The target is a type II toxin-antitoxin system RelE/ParE family toxin.

Target sequence: MRTIVFTPDAHDDIDTAHHWYEQRRAGLGATFESAIEAALAQVQRAPERLPLTVEPFRRVAVRRFPHHIYYRFDAQRIVVLLVFRTAQDPAKALGRLSAH

Starting nanobody, numbered sequentially along the chain: QVQLVESGGGLVQTGGSLRLSCAASGRTVSDYAVGWFRQAPGKEREFVSSITSSGGDTFYANSVKGRFTISRDNAKNTVYLQMNSLKAEDTAVYYCAAVRILSFQLLKEETFVYWGQGTQVTVSS

In silico complex, binder last:
Amino acid sequence: MRTIVFTPDAHDDIDTAHHWYEQRRAGLGATFESAIEAALAQVQRAPERLPLTVEPFRRVAVRRFPHHIYYRFDAQRIVVLLVFRTAQDPAKALGRLSAH
Amino acid sequence: QVQLVESGGGLVQTGGSLRLSCAASGRTVSDYAVGWFRQAPGKEREFVSSITSSGGDTFYANSVKGRFTISRDNAKNTVYLQMNSLKAEDTAVYYCAAVRILSFQLLKEETFVYWGQGTQVTVSS
Repeated sequence: MRTIVFTPDAHDDIDTAHHWYEQRRAGLGATFESAIEAALAQVQRAPERLPLTVEPFRRVAVRRFPHHIYYRFDAQRIVVLLVFRTAQDPAKALGRLSAH
Repeated sequence: QVQLVESGGGLVQTGGSLRLSCAASGRTVSDYAVGWFRQAPGKEREFVSSITSSGGDTFYANSVKGRFTISRDNAKNTVYLQMNSLKAEDTAVYYCAAVRILSFQLLKEETFVYWGQGTQVTVSS
């Protein structure tokens, strides 16, 4: 099974979103992080079956939250690059991905 | 961002004990899984111990099982490594590291995103 690793950008995205959700309701940040973990389990099962955004980057939806996880993978690793709000301009996601 | 600072290292005789501390700042350590890693001179950094964010699961390298205990004190925003029955082979720089989200893969250093500066432990005969 492939190792999941986070870039600092992706980890910062999660950290920022966690705090935002906690400000709205206590415990909502933890629920968000559980949904992230579930989405990553989905990626681990079949990372190649999720939609390409731009080669080699793929994405998975975070269930019940308005976020996508952007990742790439190889034989050994799944590299989580961004955790991006779906309402934001897609060009911003592409700009951030290009730094990876 | 979470910042991690290790302390409690030093010189100790074989059979002695030390308690290492990993103090977190900027964020609440209870949101993170924490791992301890060590690097002896001329060797690759190796896994020592880890604890889930909930504190429900702990993991140990075989070389330290029964001698080392990881714990967390969320009120002090700190994770500890109690090291008993120390051996010369335990001499290394000890690092703490943290990650959000993951409750698995906590034996691999590449899982962890934030790292402390390290604290030296030297065990003399």

All structures and binding effects here are computed estimates that experiments would need to confirm.

Q: Could you tell me whether Ile101Arg+Leu102Lys+Glu110Asp, in the binder's CDR3, tends to improve or spoil predicted binding?

A: It spoils it badly, leaving no reliable pose. Ile101 originally rests against the target's Phe6, Ile14, Glu33, Ile36 and Glu37, Leu102 against Phe6, and Glu110 forms a salt bridge with the target's Arg77. Charges probably suit the hydrophobic part of this patch poorly, and aspartate has less reach.

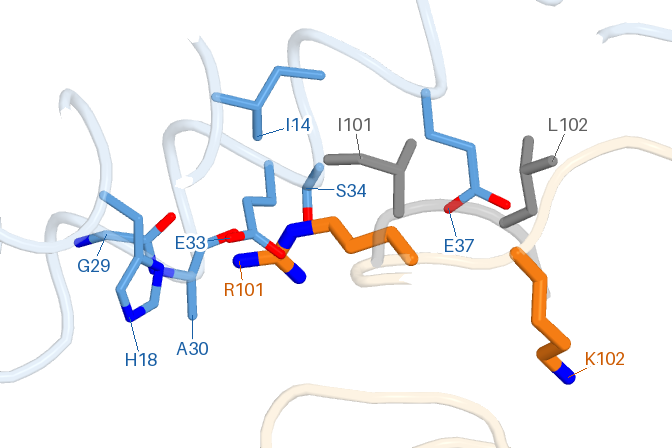
Ile101Arg and Leu102Lys are laid onto the earlier pose near target Ile14, Glu33 and Glu37, with old side chains gray, new ones orange and target residues blue. These views use one predicted model apiece and draw its polar contacts as dashes; the text counts only contacts that most of the models share.

Q: Is the CDR3 mutant Glu110Tyr+Val113Ser+Tyr114Asn predicted to bind worse than the starting design?

A: Yes, far worse, and its placement is uncertain. Tyrosine cannot replace Glu110's salt bridge. Val113 and Tyr114 both lie against the target's His11, with Tyr114 hydrogen bonding to it and to Asp12. Any of these changes could be responsible.

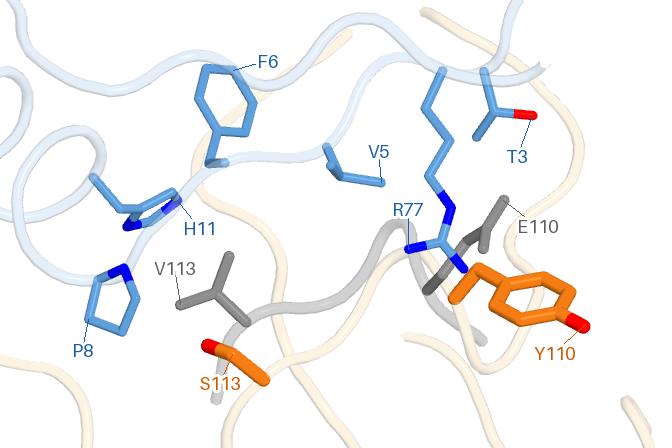
Glu110Tyr and Val113Ser are overlaid on the earlier pose near target Val5, His11 and Arg77.

Q: Does Gly55Asp+Ile101Leu compromise predicted binding?

A: Yes, severely, and no dependable pose emerges. Gly55, in CDR2, has no lasting target contact, which makes Ile101 the likelier cause. Leucine is similarly hydrophobic but branches farther from the backbone, so shape may matter here.

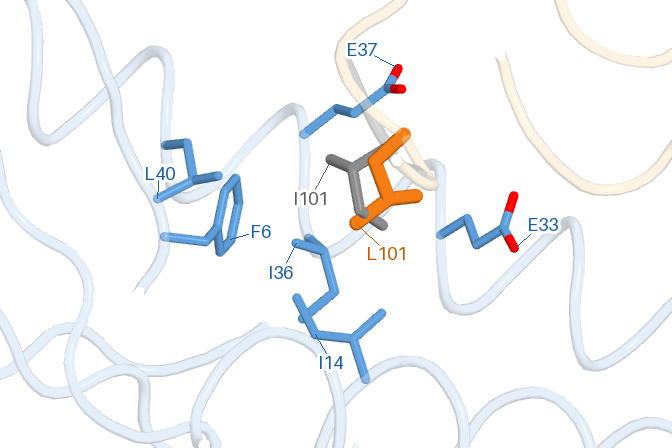
Ile101Leu is shown with target Phe6, Ile14 and Ile36.

Q: Would you say Arg27His+Ile101Met improves or spoils predicted binding?

A: It spoils it greatly, with no convincing complex. Arg27, in CDR1, forms a salt bridge with the target's Asp15 and a hydrogen bond with His19. Histidine is shorter and mostly neutral, while flexible methionine may fill Ile101's place less snugly.

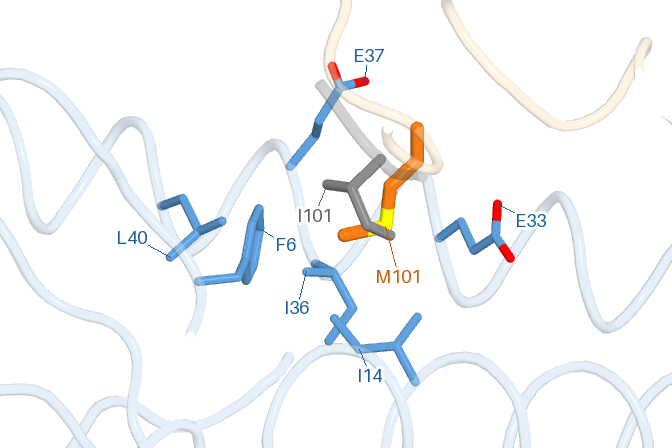
Ile101Met is shown with target Phe6, Ile14 and Ile36.

Q: Is Val99Pro+Leu102Phe expected to bind worse than the starting design?

A: Yes, much worse, and the pose is unresolved. Both original CDR3 residues lean on the target's Phe6. Proline restricts the backbone and phenylalanine adds bulk, so either might distort the loop.

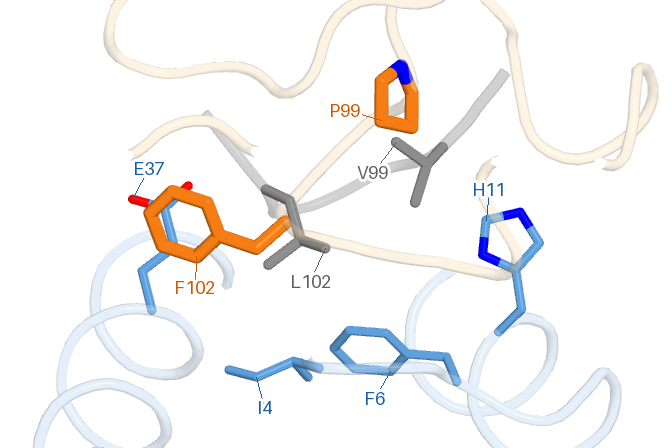
Leu102Phe and Val99Pro are shown with target Ile4, Phe6 and His11.

Q: Does Leu102Asp+Tyr114Asn compromise computed binding?

A: Yes, heavily, with no trustworthy pose. Aspartate replaces a hydrophobic neighbor of the target's Phe6 with a negative charge, plausibly unwelcome near the target's Glu37. Asparagine's share of the loss cannot be separated out.

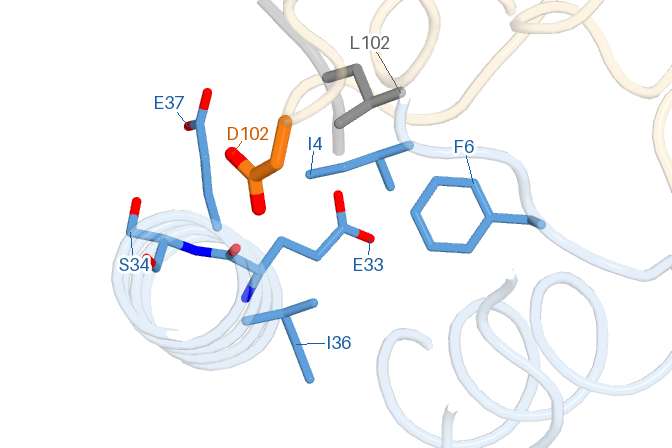
Leu102Asp is overlaid on the earlier pose near target Phe6 and Glu37.

Q: Does Arg27Leu+Tyr32Asn, in CDR1, tend to improve or spoil predicted binding?

A: It spoils it by a wide margin, and the binder's position is unclear. Both original residues engage the target's Asp15, Arg27 through charge and Tyr32 through a hydrogen bond. Leucine can do neither, and asparagine may be too short.

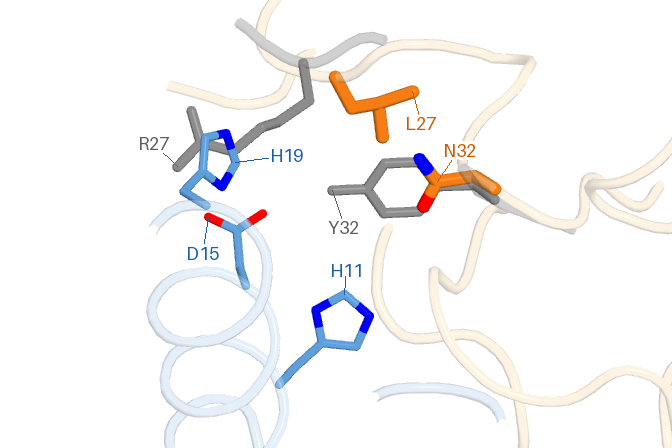
Arg27Leu and Tyr32Asn are shown with target Asp15 and His19.

Q: Is Ile101Leu+Gln105Gly predicted to bind worse than the starting design?

A: Yes, far worse, without a credible pose. Gln105, in CDR3, lies along the target's strand at Thr3 and Ile4 and hydrogen bonds to the Ile4 backbone. Glycine removes that side chain, though Leu101 could also explain the result.

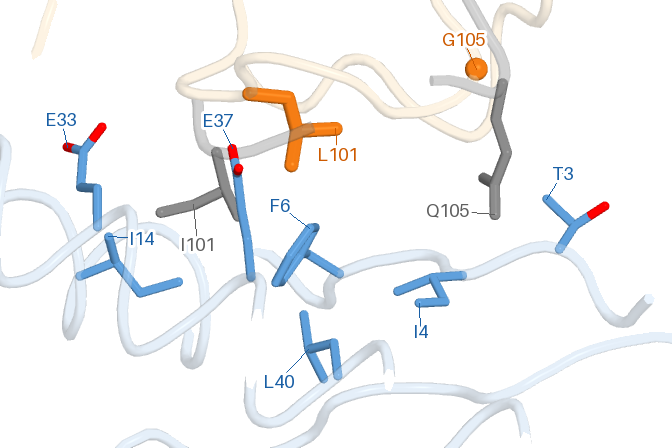
Ile101Leu and Gln105Gly are shown with target Thr3, Ile4, Phe6 and Ile14.

Q: Does Tyr32Phe+Phe104Leu compromise predicted binding?

A: Yes, sharply, leaving the complex ill defined. Phenylalanine lacks the hydroxyl that Tyr32 offers the target's Asp15. In CDR3, leucine shrinks a side chain that sits against the target's Ile4 and Glu37. Either could matter.

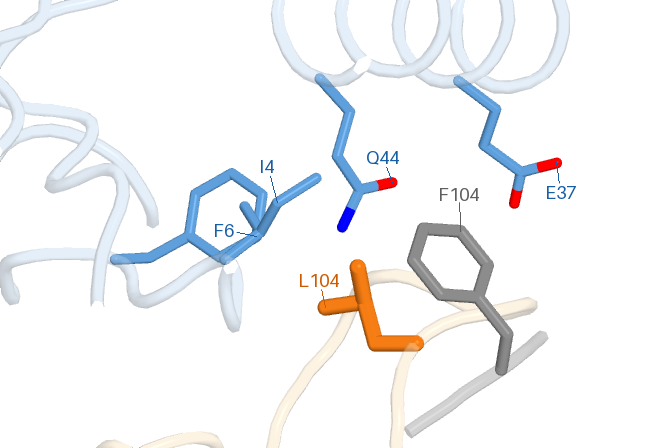
Phe104Leu is shown with target Ile4, Phe6 and Glu37.

Q: Could you tell me whether Tyr32Val+Lys108Arg improves or spoils modelled binding?

A: It spoils it badly, and no firm pose results. Valine cannot hydrogen bond to the target's Asp15. Arginine keeps the charge of CDR3's Lys108, which hydrogen bonds to the target's Thr3, so the lost tyrosine seems the stronger suspect.

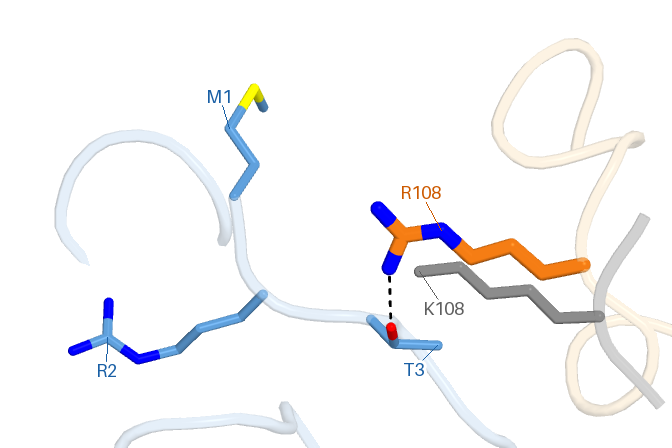
Lys108Arg is shown with target Met1, Arg2 and Thr3.

Q: Is Ser53Lys+Gly55Asp+Leu107Pro predicted to bind worse than the starting design?

A: No, it is better, and becomes the best design so far. None of the original residues holds a stable target contact. Lys53, in CDR2, now forms a salt bridge with the target's Glu33, while Asp55 and Pro107 stay unengaged. The binder's Arg100 also settles against Glu33, although Val99 and Leu102 loosen from Phe6 and Arg27 from Asp15. The new charge pair is a plausible reason for the gain, but it is not tested alone.

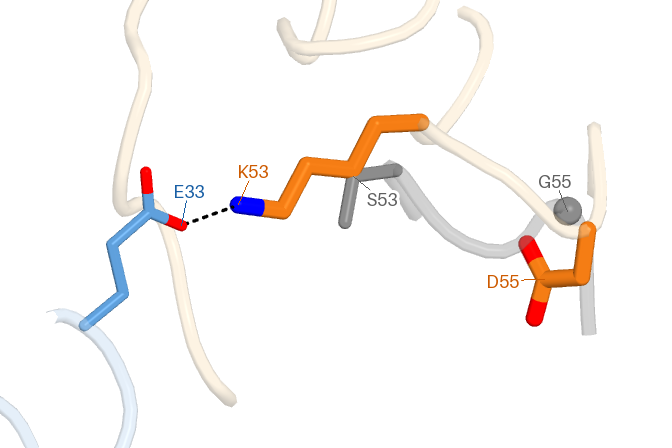
Ser53Lys and Gly55Asp are shown with target Glu33.

Q: Does Thr111Ser+Tyr114Arg, in CDR3, compromise predicted binding relative to the best design so far?

A: No, it is a large improvement, and both substitutions carry forward. Position 111 only grazes the target's Thr3 and Ile4, before and after. Arg114 gives up tyrosine's hydrogen bonds to His11 and Asp12 and merely brushes His11. Val113 gains contact with the target's Phe6, while Ile101 eases off Ile14 and Gln105 off Ile4. These contacts do not explain the gain, though a positive charge may suit the nearby Asp12 and Asp15.

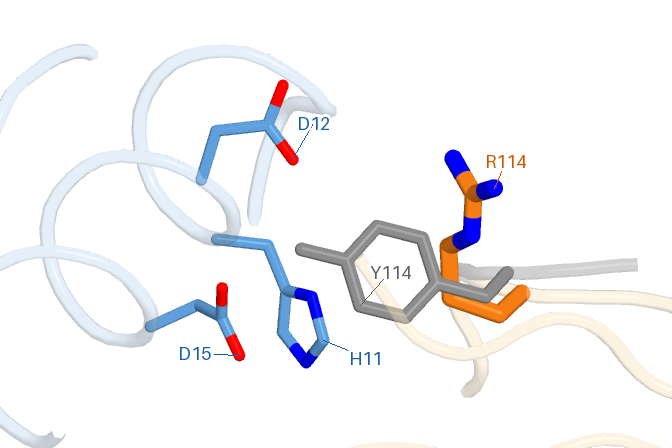
Tyr114Arg is shown with target His11, Asp12 and Asp15.

Q: Would you say Tyr32Phe+Arg100Val improves or spoils predicted binding?

A: It spoils it greatly, with no reliable placement. Arg100, in CDR3, stretches along the target's His11, Ile14 and His18 and forms salt bridges with Asp15 and Glu33. Valine has neither the reach nor the charge, and Phe32 removes another link to Asp15.

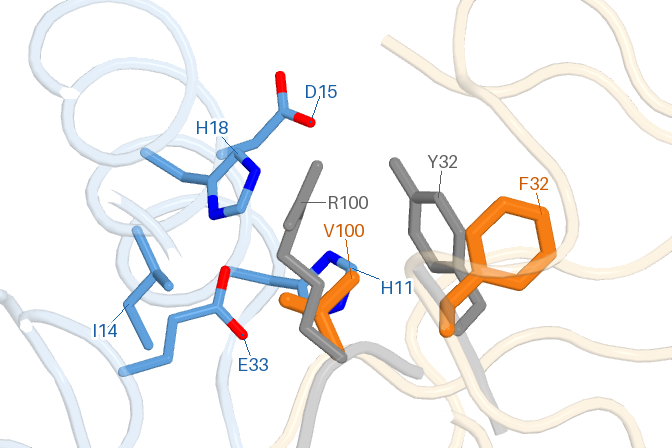
Arg100Val and Tyr32Phe are overlaid on the earlier pose near target Asp15, His18 and Glu33.

Q: Is Ile101Leu+Val113Tyr expected to bind worse than the best design so far?

A: Yes, far worse, and the pose shifts. Leu101 only skims the target's Glu33, losing isoleucine's contacts with Phe6, Ile36 and Glu37. Tyr113 trades Phe6 for Pro8 and Asp12 while keeping His11. CDR1 and Leu102 gain contacts, but Arg100 loses its packing and backbone hydrogen bond at the target's His11, and Glu110 leaves Thr3. The new contacts apparently cannot offset a displaced CDR3.

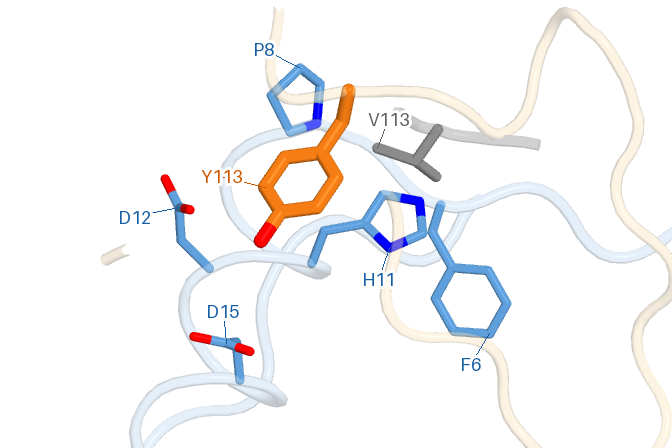
Val113Tyr is shown with target Phe6, Pro8, His11 and Asp12.

Q: Does Arg27Lys+Val99Ile compromise computed binding?

A: Yes, severely, and the pose becomes uncertain. Lysine keeps the charge but may not reproduce Arg27's salt bridge with the target's Asp15. Val99 only lightly touches the target's Phe6 and His11, yet a larger residue might crowd the loop. The contacts give no clear explanation.

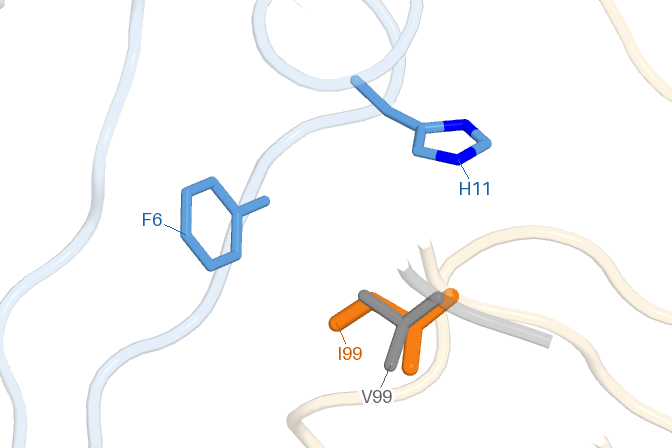
Val99Ile is shown with target Phe6 and His11.

Q: Does Phe104Met+Ser111Thr tend to improve or spoil predicted binding?

A: It improves it, giving a new best design so far. By now Phe104 only grazes the target's Met1, and Met104 makes no lasting contact. The restored Thr111 brushes Thr3 and Ile4 as serine does. Gln105 regains its packing against the target's Ile4, so the benefit may be indirect. It also suggests that the earlier large gain owes more to Arg114 than to Ser111.

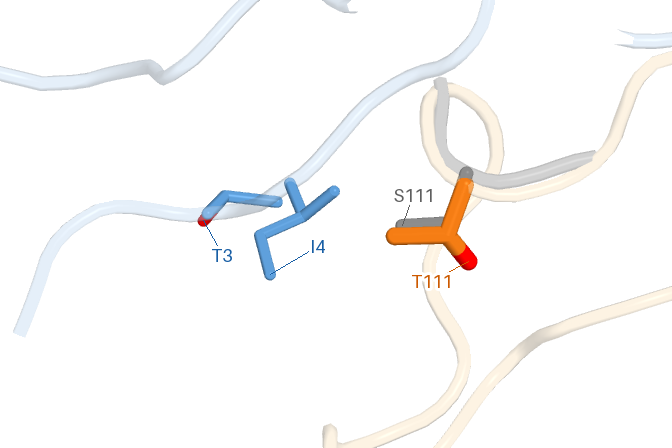
Ser111Thr is shown with target Thr3 and Ile4.

Q: Is Val99Asp+Ile101Leu predicted to bind worse than the best design so far?

A: Yes, much worse. Asp99 stays in slight contact with the target's Phe6 and His11, but Leu101 withdraws from the hydrophobic patch and just reaches Glu37. Leu102 moves against Ile4, Phe6 and Glu37, and Arg100 again loses hold of His11. This recurring loss suggests that isoleucine helps seat its neighbor.

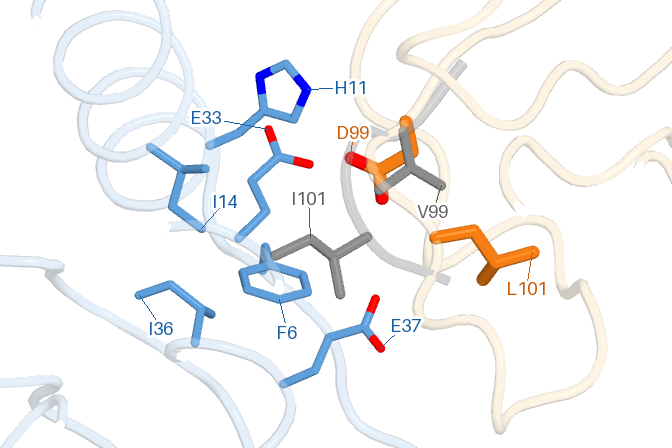
Ile101Leu and Val99Asp are shown with target Phe6, His11, Ile14 and Glu37.

Q: Does Ile101Gly+Arg114Tyr compromise predicted binding?

A: Yes, heavily, with no dependable pose. Glycine offers no side chain to the target's Phe6, Ile14 and Ile36. Restoring Tyr114 may also cost something, but earlier designs dock with it, so the emptied patch is the likelier cause.

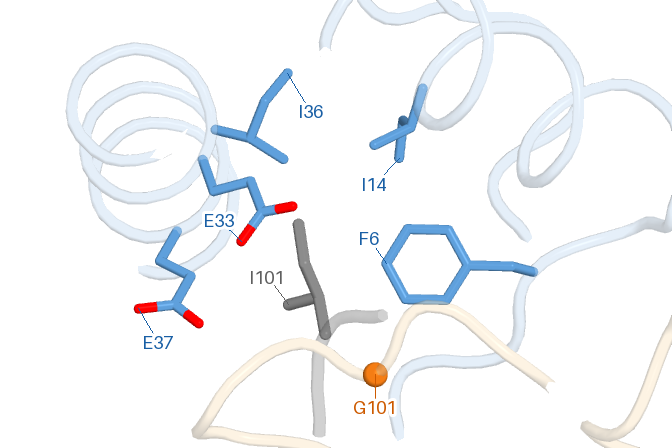
Ile101Gly is shown with target Phe6, Ile14 and Ile36.

Q: Could you tell me whether Val99Tyr+Ile101Arg+Gln105Tyr improves or spoils predicted binding?

A: It spoils it badly, and no convincing complex forms. Arginine brings charge to Ile101's hydrophobic contacts, and the tyrosines add bulk, one replacing the glutamine that bonds to the target's Ile4 backbone. Their effects cannot be separated.

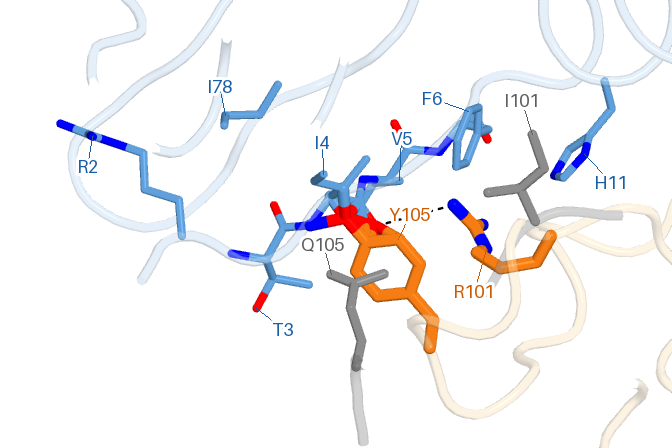
Ile101Arg and Gln105Tyr are shown with target Thr3, Ile4 and Phe6.

The best design overall carries Ser53Lys+Gly55Asp+Phe104Met+Leu107Pro+Tyr114Arg. It is predicted to bind far better than the start, with a confidently modelled interface.

Final sequence: QVQLVESGGGLVQTGGSLRLSCAASGRTVSDYAVGWFRQAPGKEREFVSSITKSDGDTFYANSVKGRFTISRDNAKNTVYLQMNSLKAEDTAVYYCAAVRILSMQLPKEETFVRWGQGTQVTVSS

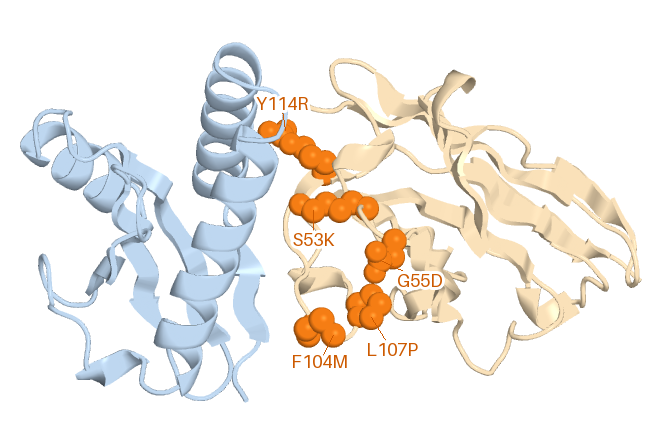
The final complex has the target in pale blue and the binder in pale orange, with side chains that differ from the start as orange spheres.

Because substitutions always come in groups, the preferences at single positions are inferences. The predictions favor a binder centered on Arg100 and Ile101. The long, positive arginine spans the target's Asp15 and Glu33, while the isoleucine fits against Phe6, Ile14 and Ile36. Every mutant replacing that isoleucine fares far worse, even with leucine or methionine.

Around this center, the predictions favor positive charges and hydrogen bond donors facing the target's acidic helices: Arg27 and Tyr32 at Asp15, Lys53 at Glu33, and probably Arg114, despite its slight contact. Along the target's strands, they favor polar Gln105 at the Ile4 backbone, Lys108 at Thr3, acidic Glu110 at Arg77, and compact, hydrophobic Val113 between Phe6 and His11.

They weigh against charge in the hydrophobic patch, replacing Val99 or Leu102, and stripping Asp15 of its partners. The predicted gains come from mutants that change peripheral positions and leave the center intact.